# A Phenylalanine Among Arginines: A Nanobody on a Sigma-70 Domain

The most distinctive feature of this site is a phenylalanine on a helix, an aromatic ring with arginines, lysines and polar side chains for neighbours. It belongs to an RNA polymerase sigma-70 domain-containing protein from Pseudomonadota. Sigma factors direct bacterial RNA polymerase to promoters. Every structure and every verdict below comes from calculation, and no experiment stands behind them.

Target: MNSLTLANLCPNRDLNAYIAAVYQMPMLSKEEEKQLAEDLFQKGDLESAQKLVLAHLRVVVSVSRQYLSYGLSQADIIQEGNVGLMKAVRRFDPANGARLFSFAIHWIKAEIHEFILRNWKIVKVATTKAQRKLFLTYDL

Starting nanobody: QVQLQESGGGLVQPGGSLRLSCAASGDTDDIFEVGWYRQSPGKQRELVATILPDGGTDHVYSVKGRFTISRENAKNAWYLQMNSLKPEDTGVYYCHAKGYYRGQSWGQGTQVTVSS

Computed backbone of the complex, before any changes:
């Protein structure tokens, strides 16, 4: 019985188990991705959306590693990135010819950046403005 | 099937620099992530740096500020610029390509030796 659904995956529960499960999910060929994206885009098929999201959770894990130096938990960064992935999946037009992972990276980073900025003030009780400015400049 | 070939290793004095190159051929359209790994004698292979298709990079703490992963402009070639080399950087450096659609590939490795 496959129990790997969006509801069952929680990086905050056990990050290493989450990452392992994510990398065990089926990858999508270009043809499979296009078909699922067309079903979602044309019919609003939620099962297709779920399959697209599950197959791309590994992209969020990879992107999250770029943000570990900010003192925020990787599990929280991943959860925010997953929101970006879900937004990207909803907005992806398969007619553009681009692969979903290339489109999704921008949405994933946007959510992670917003999360870091919201939490920078909370974590920054001990961090200078110069360090924050350098961070924002370097990531752009 | 992606084939990777590294070059640029060698013997260098502490404080010196090397530039490693990795060239990919074959089915390269789905390369999602390229990384450099290293294996010191008696240790497991460890990540050094990664780069994503949009140019975003990540470097492990021990090399941050000294090593830089980069990509040749829209080519299937990647580099690891290694500056301020230390004896603990000695090891075999491997290029690794992870394709989104199935499979990952490793190069054969290139030896980097930092000794006086």
């Amino acid at each position: 019985m496959n129990s790997l659904t969006l509801a069952n995956l929680c990086p905050n529960r056990d990050l290493n188990a989450y990452i392992a499960a994510v990398y065990q999910m089926p990858m999508l060929s270009k043809e499979e991705e296009k078909q699922l994206a067309e079903d979602l885009f044309q019919k609003g098929d939620l099962e297709s959306a779920q399959k697209l999201v599950l197959a791309h959770l590994r992209v969020v894990v990879s992107v999250s590693r770029q943000y570990l130096s900010y003192g925020l938990s990787q599990a929280d960064i991943i959860q925010e990135g997953n929101v970006g992935l879900m937004k990207a999946v909803r907005r992806f037009d398969p007619a553009n010819g681009a692969r979903l992972f290339s489109f999704a990276i921008h949405w994933i980073k946007a959510e992670i950046h917003e999360f870091i900025l919201r939490n920078w003030k909370i974590v920054k009780v001990a961090t200078t403005k110069a360090q924050r400015k350098l961070f924002l400049t370097y990531d752009l | 099937q992606v084939q990777l070939q590294e070059s640029g290793g060698g013997l260098v004095q502490p404080g010196g620099s090397l530039r490693l190159s990795c060239a990919a051929s074959g089915d390269t359209d789905d390369i999602f992530e390229v990384g450099w790994y290293r294996q010191s004698p008696g240790k497991q292979r460890e990540l050094v740096a990664t780069i994503l298709p949009d140019g975003g990079t990540d470097h492990v703490y021990s090399v941050k500020g000294r090593f830089t992963i980069s990509r040749e402009n829209a080519k299937n070639a990647w580099y690891l610029q290694m500056n301020s080399l230390k004896p603990e950087d000695t090891g075999v450096y491997y290029c690794h390509a992870k394709g989104y659609y199935r499979g990952q590939s490793w190069g054969q490795g290139t030896q980097v030796t930092v000794s006086s």

The phenylalanine is the target's F101. Around it lie the target's R58, V59, S62 and R65 on one helix, I105 and K109 further along its own, and a loop through M27, L28 and S29. The binder can reach out with three loops, CDR1, CDR2 and CDR3. Residues are numbered sequentially along each chain. The starting design has no trustworthy predicted placement, so its contacts cannot be described.

## CDR1 and the Root and Tip of CDR3

The first variant makes two swaps, F32->M in CDR1 and Y101->F in CDR3. It is predicted to bind worse, and the starting design remains the running best. Neither model is placed reliably, so contacts offer no explanation. One possibility is that the pair gives up useful chemistry: an aromatic ring at 32 and a hydroxyl at 101.

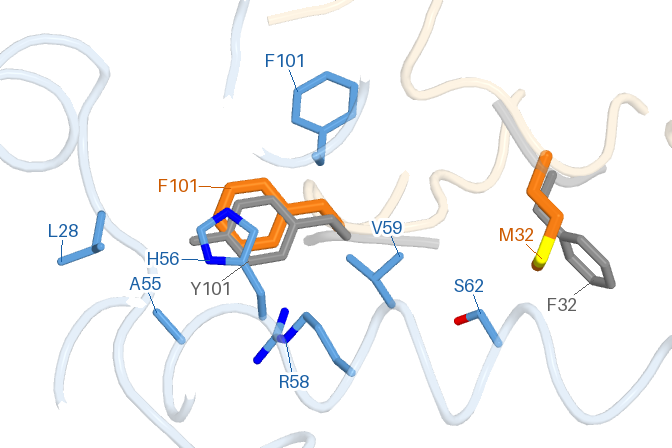
F32->M and Y101->F, old side chains gray, new ones orange, and target residues including L28, R58, V59 and F101 blue. Dashes in these pictures mark polar contacts in a single prediction; some don't hold up in repeat predictions, and the text doesn't count them.

The next variant combines G56->F in CDR2 with K98->Y at the start of CDR3. Predicted binding is again reduced, and the starting design stays. Without a dependable pose, the cause is open. The swaps add a bulky ring where there was no side chain and remove a positive charge, and either could plausibly hurt.

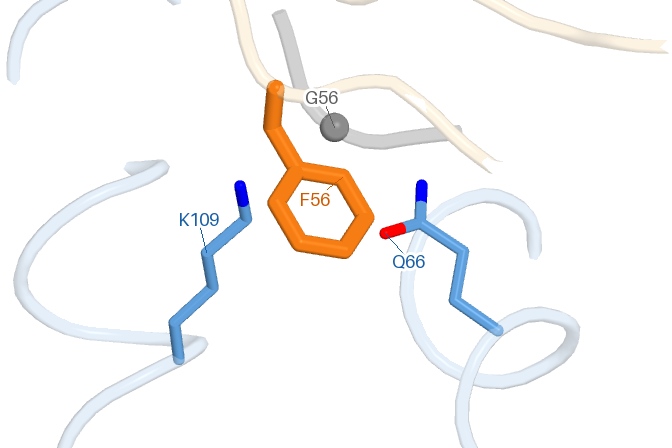
G56->F beside the target's Q66 and K109.

A single swap follows in CDR1, D30->Y. It is disfavored by the calculation and is not carried forward. The contacts are unresolved here too, but the exchange removes a negative charge from a binder facing a surface rich in lysine and arginine, which may be part of the cost.

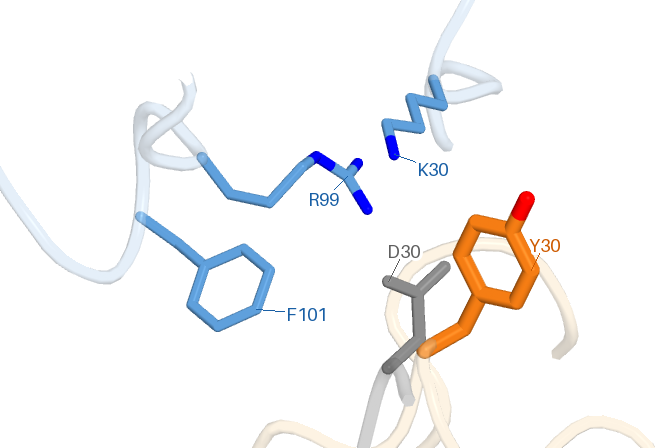
D30->Y near the target's K30, R99 and F101.

Three swaps come together next: E33->Q in CDR1, with Y100->F and Y101->H in CDR3. This variant is predicted to bind better and becomes the running best. Its contacts can now be read. The binder's F100 packs against the target's H56, R58, V59 and F101. The binder's H101 hydrogen-bonds to the backbone of L28 and to the side chains of the target's E33 and R99, while Q33 has no lasting contact. The new CDR3 contacts probably help, but the three swaps cannot be credited separately.

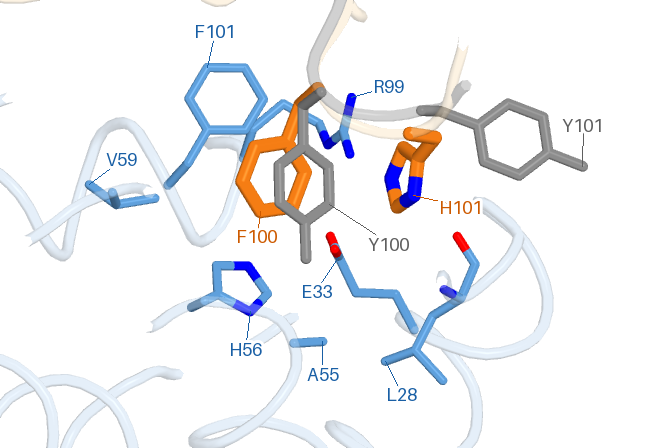
Y100->F and Y101->H with the target's L28, E33, H56, R99 and F101.

## The CDR2 Edge and the Middle of CDR3

In CDR2, L52->A trims a branched hydrophobic side chain to a single methyl. The result is a large predicted loss, and the running best is unchanged. L52 had packed against the target's V63; the alanine variant has no reliable pose. The likely reason is lost hydrophobic bulk beside a valine.

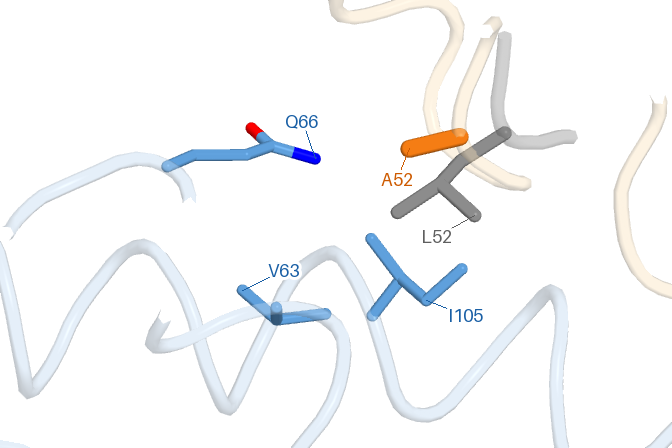
L52->A near the target's V63, Q66 and I105.

The next variant pairs Q33->E, which restores the starting residue in CDR1, with F100->L in CDR3. It is predicted to bind far better and is carried forward. E33 now hydrogen-bonds to the target's S62, where Q33 had held nothing steadily. L100 keeps H56, R58 and F101 but gives up V59. Elsewhere, the binder's F32 packs on R58, D58 packs on R65, and the backbone of G56 bonds to Q66, while a salt bridge from D30 to R99 disappears. An acidic residue at 33 plausibly suits this basic surface, though the pair is not separated.

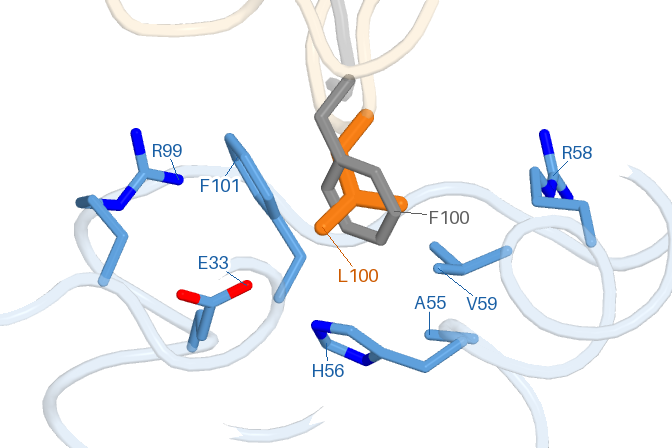
F100->L with the target's H56, R58, V59 and F101.

Position 100 then changes alone, L100->T. Predicted binding is improved, and threonine joins the running best. Leucine's packing on H56 and R58 goes, but contact with F101 stays. T100 adds a hydrogen bond to R99 and a backbone-to-backbone one with L28. The D30 salt bridge to R99 returns, while D27 loses its salt bridge to the target's K30 and H101 loses its bond to the backbone of L28. The gain may reflect a small, partly polar side chain that can satisfy an arginine and still touch an aromatic ring.

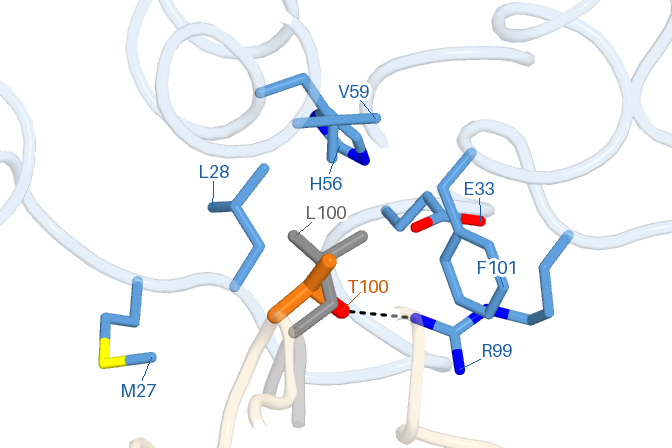
L100->T with the target's L28, H56, R99 and F101.

Back in CDR2, D54->S and T57->L are made together. The variant is predicted to be strongly deleterious, and both swaps are dropped. D54 had formed a salt bridge with the target's K109 and packed on I105, whereas T57 only grazed Q66. Neither new residue has a dependable position. Losing the negative charge opposite a lysine is the more obvious suspect, but the pair leaves that unproven.

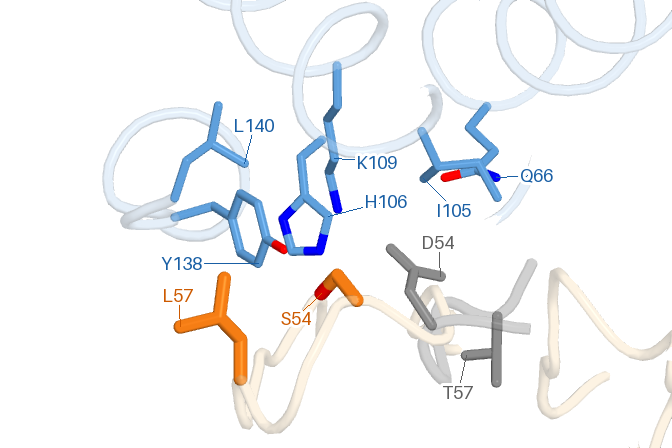
D54->S and T57->L near the target's Q66, I105, H106 and K109.

## The CDR3 Tip and Its Neighbours

At the tip of CDR3, H101->Y replaces one aromatic ring with a larger one. It is predicted to be neutral, and histidine is kept. H101 packs on L28 and S29 of the target loop; Y101 does the same and adds M27. Against that, T100 loses its backbone hydrogen bond with L28. The added and lost contacts may roughly cancel.

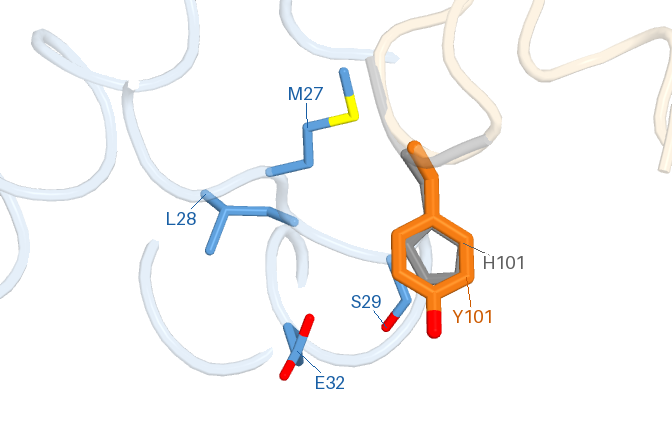
H101->Y against the target's M27, L28 and S29.

The same H101->Y returns alongside G56->S and T100->F. Together they bring a large predicted loss, and none is retained. The pose is no longer reliable, so the G56 backbone bond to Q66 and T100's contacts with L28, R99 and F101 can no longer be counted on. Since H101->Y alone is neutral, suspicion falls on the other two swaps or on the combination.

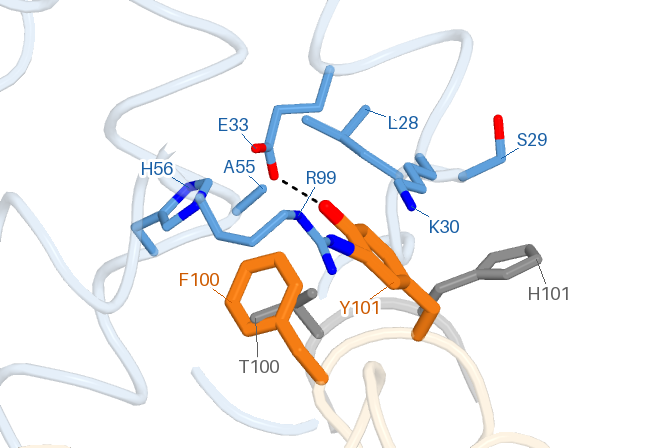
T100->F and H101->Y near the target's L28, S29, H56 and R99.

Further along CDR3, G103->F puts a large ring where glycine has no side chain. The variant is predicted to bind far worse, and glycine stays. Both residues make only marginal contact with the target's M27, and the one listed loss is H101's packing on L28. That seems too little to explain so large a drop; crowding by the new ring is a guess.

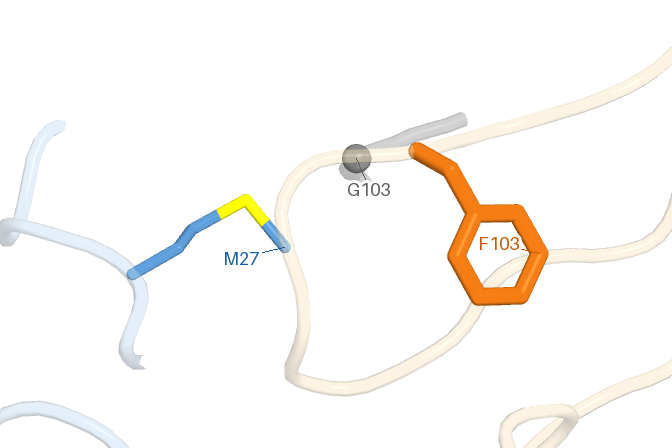
G103->F beside the target's M27.

Next come D58->R in CDR2 and K98->R in CDR3, again with H101->Y. This variant is strongly disfavored by the calculation, and the running best stands. R58 on the binder still packs on the target's R65 and Q66, and its side chain even bonds to the backbone of R65. R98 packs on Y23 but loses the hydrogen bond K98 had made there, and L52 loses its contact with S62. A likely contributor is the reversed charge at 58, which sets arginine against arginine, though K98->R may share the blame.

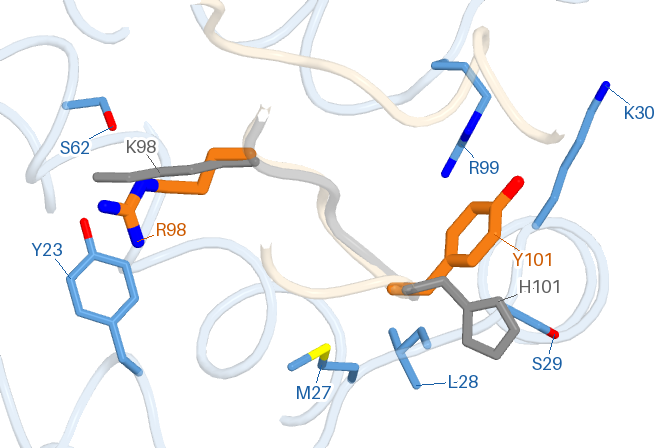
H101->Y and K98->R with the target's Y23, M27, L28 and S29.

## The Aromatic Centre

The binder's F32 packs on the target's R58, V59 and F101. One variant changes it with F32->Q, together with T50->W and G56->H in CDR2. A large loss is predicted, and all three swaps are discarded. No new residue is reliably placed. T50 had no lasting contact to lose, but F32 had its packing and G56 its backbone bond to Q66. Replacing an aromatic ring with a polar amide probably contributes; its share cannot be measured here.

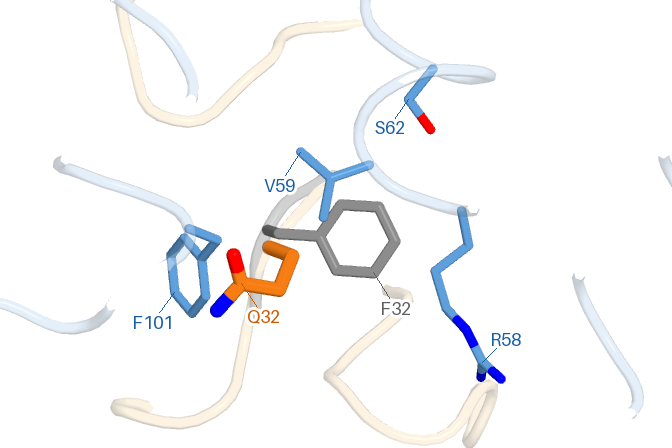
F32->Q near the target's R58, V59, S62 and F101.

At the same position, F32->Y is then tried alone. It is predicted to be beneficial and enters the running best. Y32 keeps the packing on R58, V59 and F101 and extends it to S62, although the D30 salt bridge to R99 is lost. Tyrosine probably succeeds by preserving the ring while adding a polar group that sits comfortably near a serine.

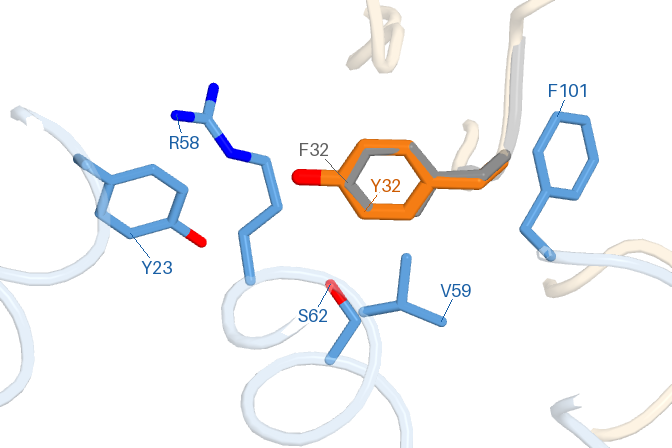
F32->Y with the target's R58, V59, S62 and F101.

Position 100 is revisited with T100->N. Predicted binding is reduced, and threonine remains. N100 still packs on F101 and gains contact with H56, including a hydrogen bond, but T100's bonds to R99 and L28 vanish. D30 regains its salt bridge to R99, and H101 bonds to the backbone of S29. Evidently polarity alone is not enough at 100; the lost bonds may matter more than the new ones.

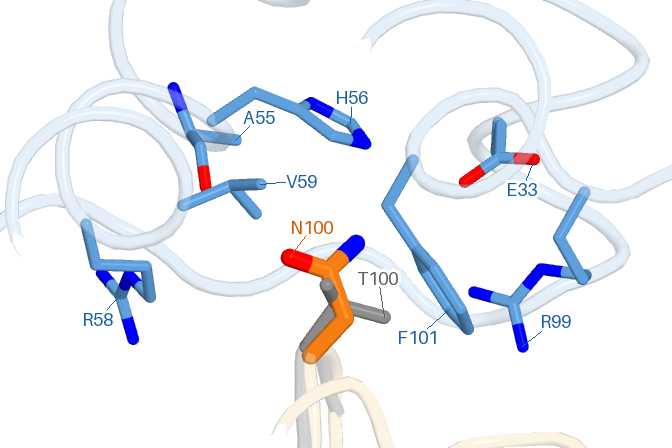
T100->N with the target's H56, R58, R99 and F101.

The overall best is therefore the F32->Y variant, which also carries T100 and H101 and keeps the original E33. It is predicted to bind far better than the starting design, with a confidently modelled interface.

Final design: QVQLQESGGGLVQPGGSLRLSCAASGDTDDIYEVGWYRQSPGKQRELVATILPDGGTDHVYSVKGRFTISRENAKNAWYLQMNSLKPEDTGVYYCHAKGTHRGQSWGQGTQVTVSS

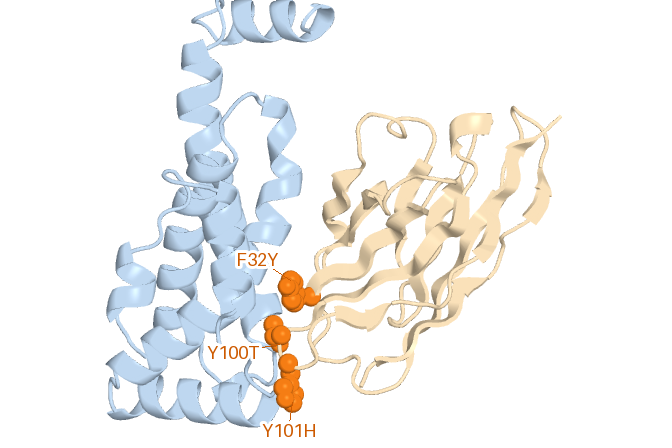
The whole final complex, target pale blue and binder pale orange, with side chains that differ from the start as orange spheres.

## What This Target Wants from a Binder

The predictions favor an aromatic residue at 32, best as tyrosine, against R58, V59, S62 and F101. They favor threonine at 100, where it reaches R99, L28 and F101; asparagine does worse when tested alone.

Acidic residues suit the basic patches. In the final model E33 pairs with R65 and bonds to S62, D54 pairs with K109, D29 pairs with the target's K30, and D58 packs on R65 and Q66. The support from swaps at 33, 54 and 58 is suggestive, since each was changed in company. D30 also seems worth keeping, though its salt bridge to R99 comes and goes without tracking the outcome.

L52 should stay bulky and hydrophobic for S62 and V63. At 101, histidine and tyrosine are predicted to serve equally well against L28 and S29. K98 bonds to Y23 despite lying near the like-charged R65, and variants that replace it fare worse, always alongside other swaps.

What to avoid is added bulk at G103 and, more tentatively, any side chain at G56, whose backbone bonds to Q66. Positive charge facing R65 from position 58 also looks unwise.